Substitutions in a nanobody against glutaredoxin-1

Target, glutaredoxin-1 from Enterobacteriaceae: MYTVIFGRAGCPQCARVKELAEKVSKTQDNFEWRYVDIHADGVTRAALEQAAGKPIETVPQIFVDQKHIGSFTEFDKFVRKQFGRIK

Starting nanobody binder, numbered sequentially along the chain: QLQLVESGGGLVQAGGSMRLSCAASGSTNNYMMGWHRQAPGKQRELVAAIIGGLTLYDDSVKGRFTISRDNTKNTVYLQMNSLKVEDTAVYYCARGKPSGSGRASYWGQGTQVTVSS

This is the structural model for those sequences.
């Protein structure tokens, strides 16, 4: 499975998502992930909204296998459901 | 050093189609690969990107352009349909920033696409 995290510099919730993804990747061989800084790579809100199929107002935004999961809360729930507790 | 080489550009009539190719000298797996364009007098802008099977498109090309990747050939494609004069630009292939801070993106030399009416 492949996880894409969209975020920006100076974003505490983006840091929380990256930390969680890093922890999962250390214990789960089938968990690949990448982080995209939307400003550095020129990713617009409109492009994210098209990909998600819904309005997007904030970062982080997480996609797993091309499906929009949401932000930190939704990703944390997804990880627990998929892999159980990760500490 | 990673090298990116674009090909497939040229002259095409409005309403026509063209496919650009970007051959990479190394792996494109697990990287954001993108097509950017720069029209005369304008800034370079992201046109389409692919990362982990997820595709992103600028509004001006949505529904007309398709980005794809062949990981076995380390090649990224941009299929351009229903071309407009406004699509005239130099198109650049890019590999996004590698993981870890401070590393630069890689860019190709560009290929000219000219759409005539």
């Amino acid at each position: 499975m492949y996880t894409v995290i969209f975020g920006r510099a100076g974003c505490p919730q983006c840091a929380r998502v990256k930390e969680l993804a890093e922890k999962v990747s250390k214990t789960q061989d089938n968990f690949e992930w990448r982080y995209v800084d939307i400003h550095a790579d020129g990713v617009t809100r409109a492009a994210l909204e098209q990909a998600a199929g819904k309005p997007i107002e904030t970062v982080p935004q997480i996609f797993v296998d091309q499906k929009h999961i949401g932000s930190f809360t939704e990703f944390d729930k997804f990880v627990r459901k998929q892999f159980g507790r990760i500490k | 050093q990673l090298q990116l080489v674009e090909s497939g550009g040229g002259l095409v009539q409005a309403g026509g189609s063209m496919r650009l190719s970007c051959a990479a000298s190394g792996s494109t797996n697990n990287y954001m690969m993108g097509w950017h364009r720069q029209a005369p007098g304008k800034q370079r802008e992201l046109v389409a990107a692919i990362i982990g099977g997820l595709t992103l498109y600028d509004d001006s090309v949505k529904g007309r352009f398709t980005i794809s990747r062949d990981n076995t050939k380390n090649t990224v494609y941009l299929q351009m349909n229903s071309l407009k004069v406004e699509d005239t630009a130099v198109y650049y292939c890019a590999r996004g920033k590698p993981s870890g801070s401070g590393r630069a993106s890689y860019w190709g030399q560009g290929t000219q696409v000219t759409v005539s009416s």

All structures and changes in binding described here were computed, not measured.

Round 1. The binder received L54→I in CDR2, with K97→I and A104→Q in CDR3. L54 lay against target V4, F6, F63 and Q66; the other two lacked lasting contacts. Introducing these substitutions greatly decreased predicted affinity, and the starting design remained the parent. I54 kept only V4 and F63, but its effect could not be separated from the CDR3 changes.

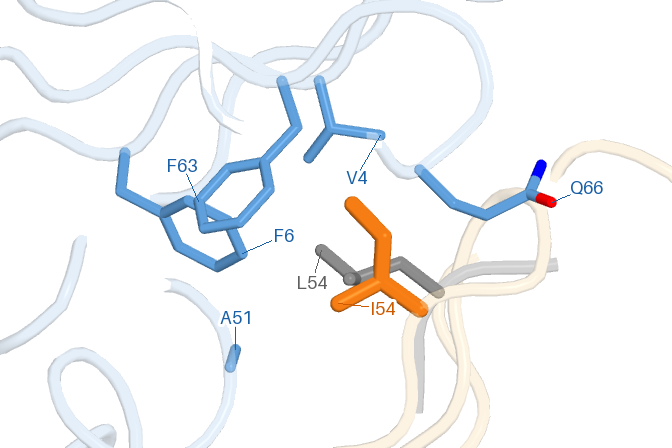
L54→I near target V4, F6, F63 and Q66, with the old side chain gray, the new orange and target residues blue. Throughout, dashed lines are the polar contacts of just the one model drawn; the text follows the consensus of the predictions, so the two can differ.

Round 2. G52→V, L54→W and Y57→L altered CDR2. The G52 backbone hydrogen-bonded to target Q66, L54 covered the hydrophobic patch around target F6, and Y57 grazed target A47 and Q50. If these were introduced, binding was expected to weaken sharply. The variant could not be placed reliably, possibly because valine and tryptophan crowded the patch.

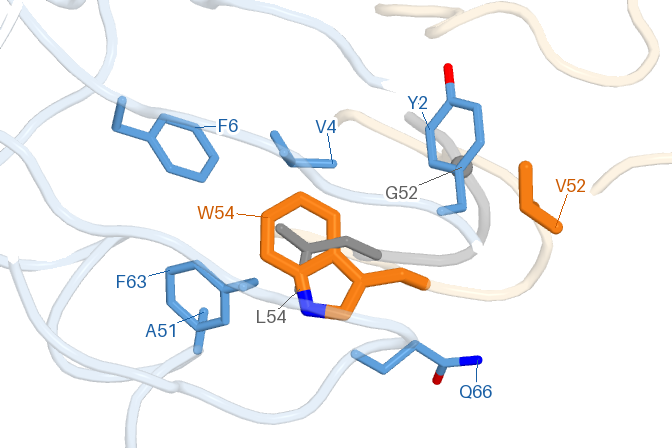
L54→W and G52→V near target V4, F6, F63 and Q66.

Round 3. G53→A and L54→P replaced a glycine that brushed target Q66 and the leucine on the hydrophobic patch. Next to the parent, this variant was predicted to bind far worse. No dependable complex emerged. Both substitutions restrict the backbone and may have distorted the CDR2 turn.

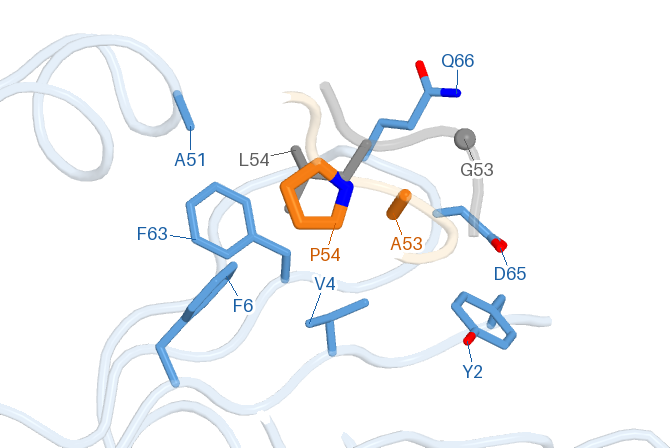
L54→P and G53→A near target V4, F6, F63 and Q66.

Round 4. T28→I and M32→Y in CDR1 accompanied L54→I. T28 had no stable partner, M32 rested on target V36 and D41, and L54 occupied the patch. For predicted binding, the combination was very harmful. Y32 retained only D41, I54 retained only target V4 and F63, and binder D59 lost its hydrogen bond to target Q50. The bulkier tyrosine may have shifted the binder.

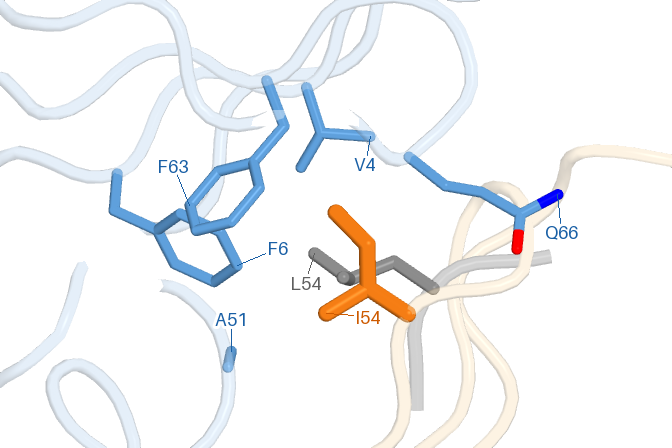
L54→I beside target V4, F6, F63 and Q66.

Round 5. Y31→F changed a residue without persistent contacts, while L54→D changed the leucine against target V4, F6, F63 and Q66. According to the model, the pair likely diminished binding greatly. No convincing arrangement was found, consistent with the cost of burying a charge among nonpolar side chains.

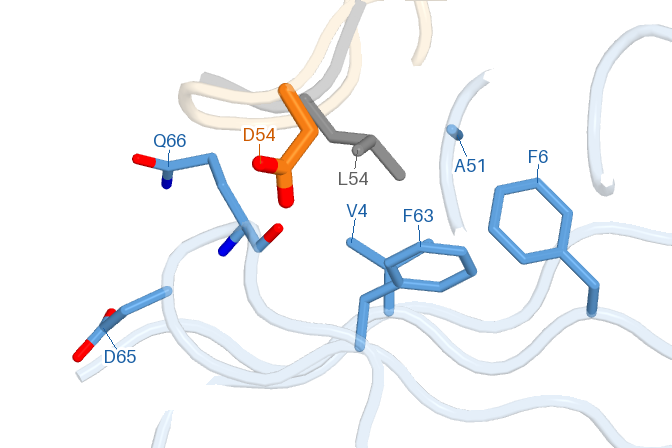
L54→D overlaid on the parent's pose, near target V4, F6 and F63.

Round 6. G53→T was paired with K97→L. G53 lightly touched target Q66, and K97 had no regular partner. The pair appeared strongly detrimental to modelled binding. Placement became uncertain even with binder L54 intact, perhaps because the turn needed glycine's flexibility.

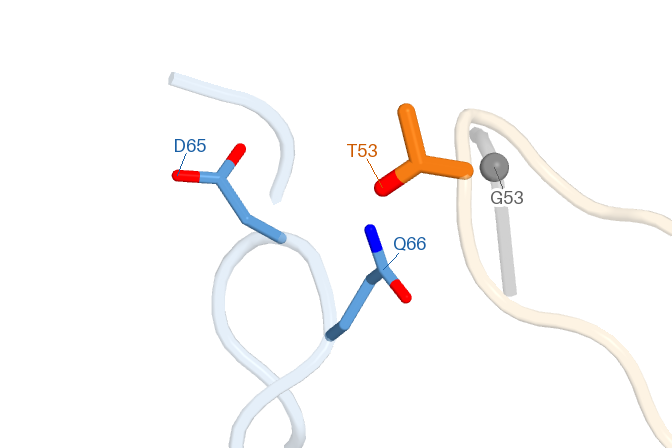
G53→T near target D65 and Q66.

Round 7. G96→S and R103→Y altered CDR3, where G96 just reached target D41 and R103 made no lasting contact. Introducing them increased predicted affinity, and the variant became the parent. S96 hydrogen-bonded to D41, while Y103 remained unengaged. The serine hydroxyl, a suitable donor for a carboxylate, was the likelier contributor, although it was not tested alone.

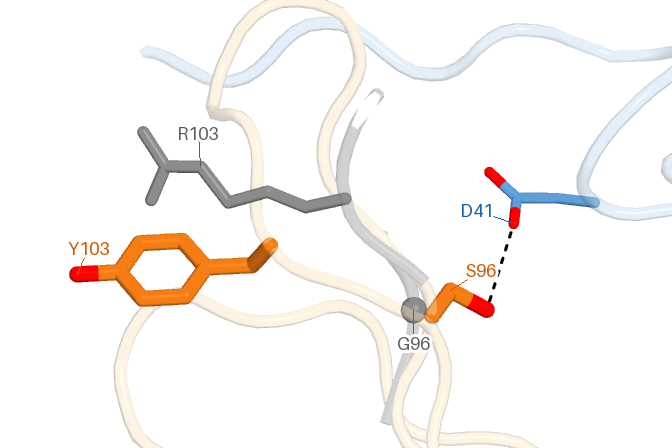
R103→Y and G96→S with target D41.

Round 8. N30→S was combined with S105→I. N30 leaned on target R34 and bonded to it through its own backbone; S105 lacked a stable contact. If both were introduced, binding was expected to improve, and both were carried forward. S30 kept the backbone bond, and I105 packed against target A40 and D41. Binder Y103 now met target V36 and A40 and hydrogen-bonded to the D37 backbone, suggesting that the larger, nonpolar isoleucine helped seat CDR3.

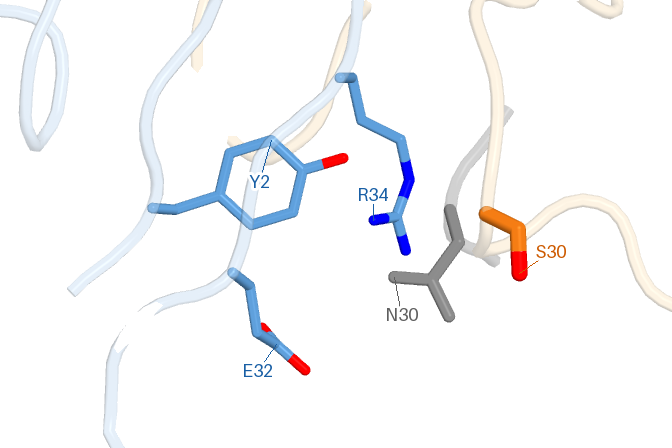
N30→S near target Y2, E32 and R34.

Round 9. Y31→D and M32→L altered CDR1, where Y31 skimmed target R34 and M32 contacted target V36 and D41. Compared with the parent, the variant was predicted to bind worse and was dropped. Both new residues kept those contacts, but binder P98 lost target Y35, and binder Y103 lost its V36 contact and its bond to target D37. The cost may therefore have arisen indirectly, through CDR3.

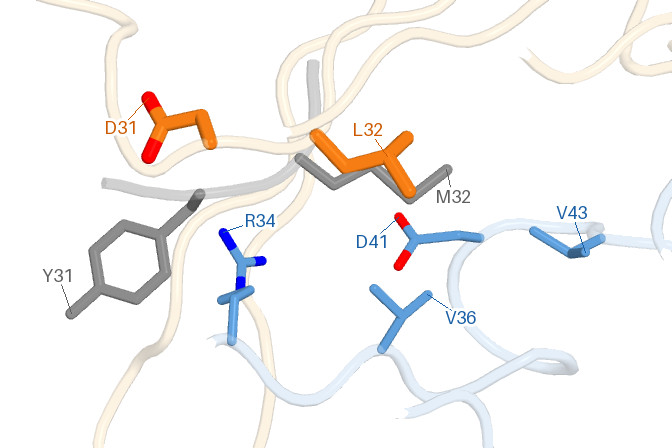
M32→L and Y31→D near target R34, V36 and D41.

Round 10. I51→W and S96→R replaced an isoleucine against target V4 and R34 and the serine bonded to target D41. For computed binding, the pair was very harmful. The binder had no reliable position, plausibly because much larger side chains did not fit sites already in close contact.

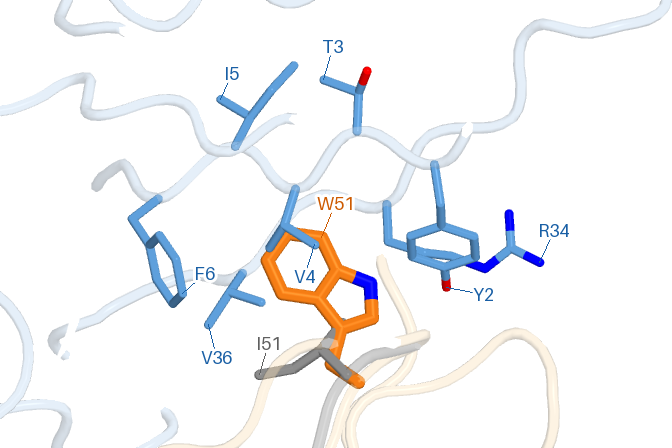
I51→W overlaid on the parent's pose, near target V4, F6 and R34.

Round 11. M32→L, L54→I and P98→D were made together. M32 contacted target V36 and D41, L54 the hydrophobic patch, and P98 target Y35. By the model's account, the set likely enhanced binding, and the variant became the parent. L32 and I54 preserved their predecessors' contacts, while D98 kept Y35 and formed a salt bridge with target K18. Binder H36 and L56 gained packing against target D41 and A47, respectively, although binder Y57 lost a backbone bond to target Q50. The new charge pair plausibly helped, but was not isolated. L32 and I54 had both appeared in rejected variants, so the accompanying residues evidently mattered.

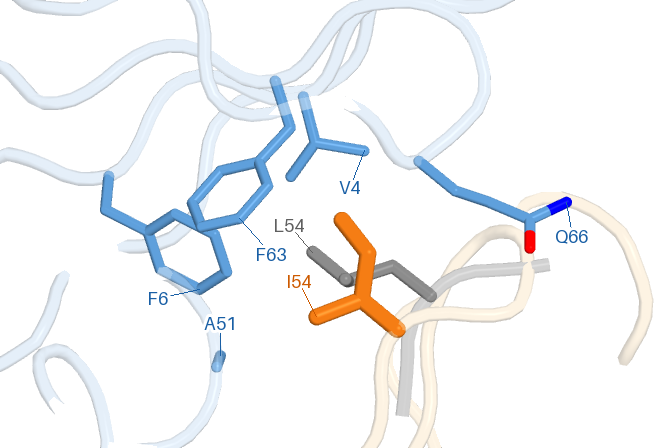
L54→I with target V4, F6, F63 and Q66.

Round 12. L56→N was paired with Y103→R. L56 nestled among target F6, V43, A47 and L48; Y103 lay across target V36, D37, A40 and D41, hydrogen-bonding to D41 and the D37 backbone. The pair appeared severely detrimental to predicted binding. No trustworthy complex resulted, probably because polar replacements suited these largely nonpolar surfaces poorly.

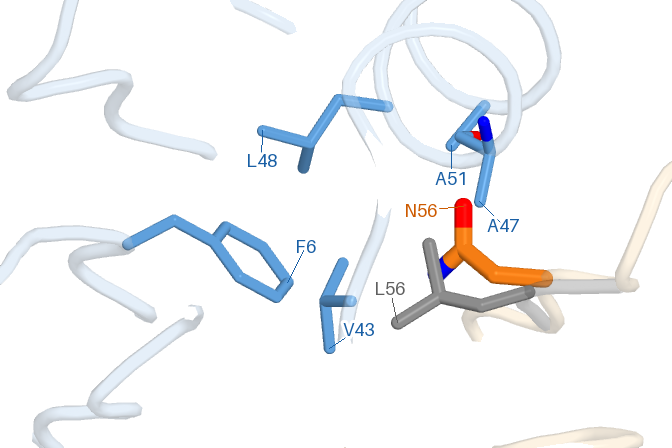
L56→N overlaid on the parent's pose, near target F6, V43, A47 and L48.

Round 13. D98→F and Y103→N replaced the partner of target K18 and Y35 and the tyrosine spanning target V36 to D41. Introducing them greatly decreased predicted affinity. F98 only grazed Y35, N103 only grazed target D37 and A40, and binder H36 and I105 lost their packing. Removing both the salt bridge and the tyrosine ring probably loosened CDR3.

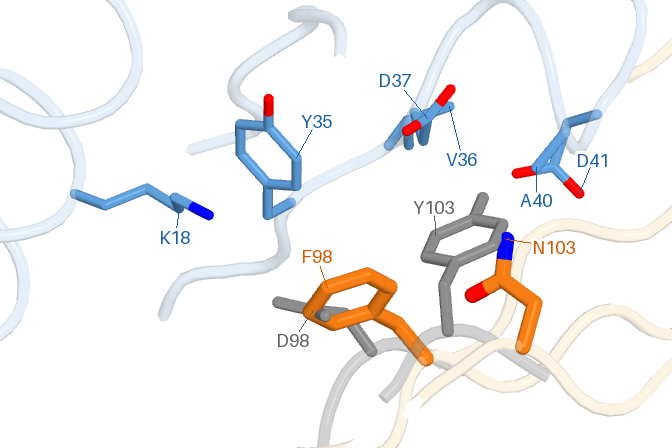
Y103→N and D98→F near target K18, Y35, D37 and A40.

Round 14. The substitutions were I54→E, Y57→Q and I105→R. I54 covered the hydrophobic patch, Y57 met target Q50, and I105 met target A40 and D41. If all three were introduced, binding was expected to weaken drastically. The variant could not be positioned with confidence. As in round 5, an acid on the patch was a plausible cause.

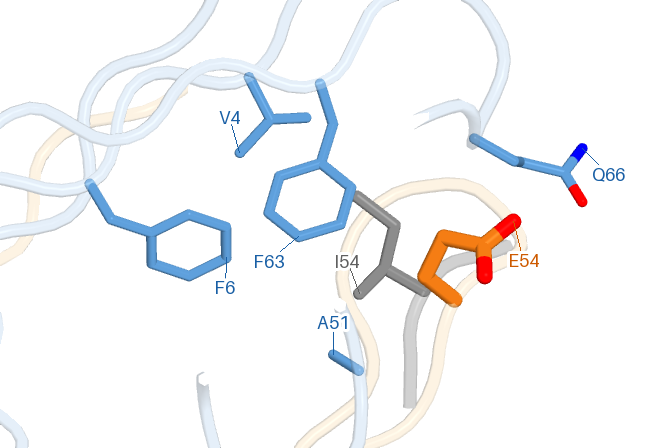
I54→E overlaid on the parent's pose, near target V4, F6 and F63.

Round 15. Y57→T and Y103→D replaced tyrosines resting on target Q50 and the target's V36 to D41 segment, respectively. Next to the parent, the variant was predicted to bind far worse. T57 merely brushed target A47 and Q50, and D103 held no contact. Binder H36 and S96 lost their interactions with D41, and the salt bridge to target K18 disappeared. Target D37 and D41 may have repelled the new aspartate.

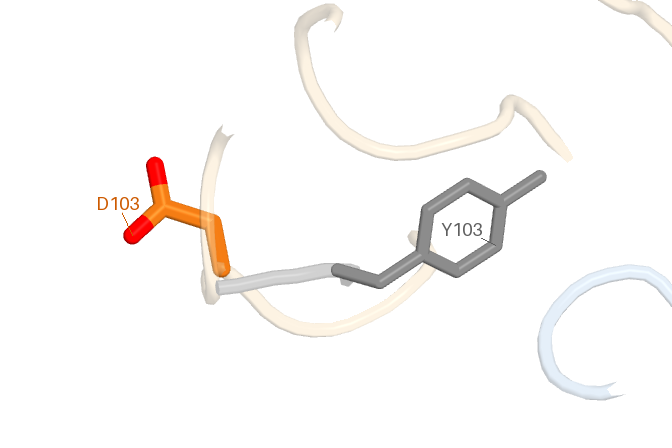
Y103→D, with the parent overlaid on the variant's pose and no target residues drawn.

Round 16. L32→I was combined with S99→D. L32 touched target V36 and D41, whereas S99 had no steady partner. For predicted binding, the pair was harmful. I32 kept V36 but lost D41, and D99 remained unengaged. Branching nearer the backbone may have fitted less well at position 32, though the added charge could also have contributed.

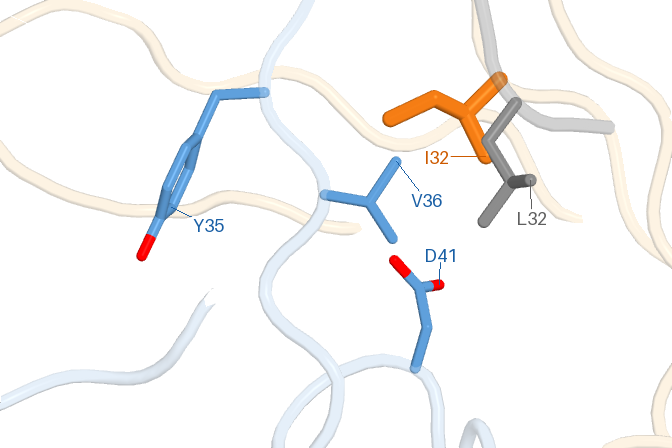
L32→I near target Y35, V36 and D41.

Round 17. N29→D and Y57→P replaced an asparagine that skimmed target Y2 and the tyrosine against target Q50. The model indicated that they likely diminished binding greatly. D29 lost contact and P57 still met Q50, while binder L32 lost target V36, and binder H36 and S96 lost their interactions with target D41. The small local changes did not explain these wider losses.

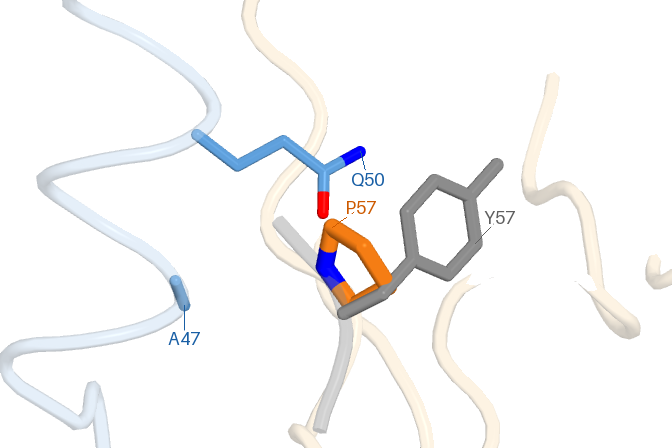
Y57→P near target A47 and Q50.

Round 18. L32→N was paired with Y103→F. Both original residues contacted target V36 and D41; Y103 also touched target A40 and hydrogen-bonded to D37 and D41. The pair appeared strongly detrimental to modelled binding. F103 kept the packing but neither hydrogen bond, and N32 turned to target R34 and bonded to the Y35 backbone. CDR1 backbone bonds to R34 rearranged, and binder H36 and I105 lost D41 and A40, respectively. The missing hydroxyl, the polar residue at position 32, or both may have been responsible.

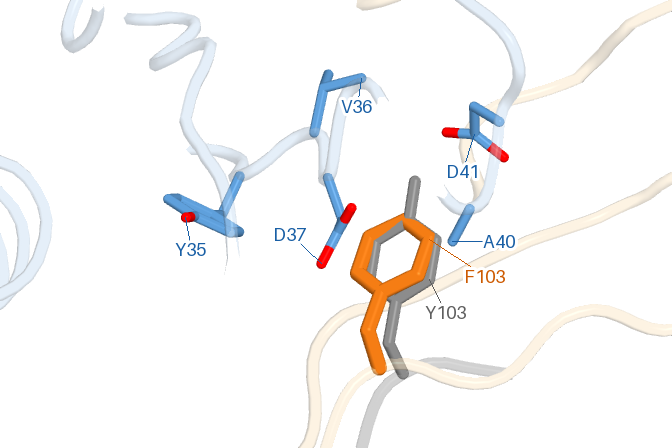
Y103→F near target Y35, V36, D37, A40 and D41.

The best design came from round 11 and was predicted to bind far better than the start. It carried N30→S, M32→L, L54→I, G96→S, P98→D, R103→Y and S105→I, and its interface was modelled with confidence.

Final binder: QLQLVESGGGLVQAGGSMRLSCAASGSTNSYLMGWHRQAPGKQRELVAAIIGGITLYDDSVKGRFTISRDNTKNTVYLQMNSLKVEDTAVYYCARSKDSGSGYAIYWGQGTQVTVSS

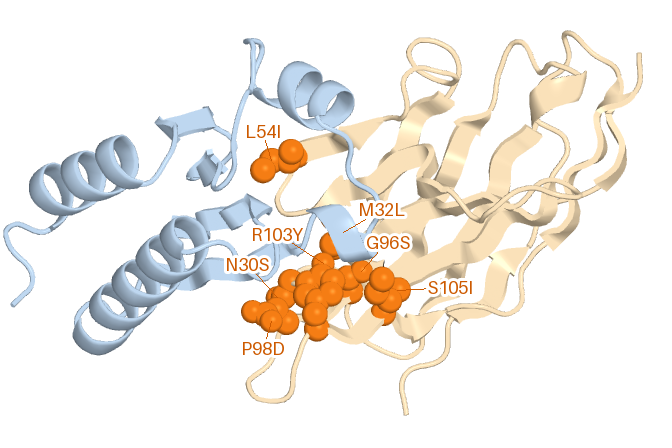
The final complex, with the target pale blue, the binder pale orange and side chains differing from the start as orange spheres.

The predictions favored aliphatic binder residues over the target surface around V4, F6, V43 and F63: isoleucine at 51, leucine or isoleucine at 54 and leucine at 56, with glycines retained at 52 and 53. Nearby, leucine or methionine at binder position 32 suited target V36 and D41, the backbone of position 30 held target R34, and binder Y57 rested on target Q50. In CDR3, they favored a small hydrogen-bond donor at 96 for target D41, an acid at 98 for target K18, a tyrosine at 103 offering both ring and hydroxyl, and isoleucine at 105 against target A40 and D41. Disfavored variants included those with acids at 54 or 103, polar residues at 32 or 56, proline in CDR2, or much larger side chains at 51 to 54 or 96. Because every round combined substitutions, these preferences for individual positions remained inferences.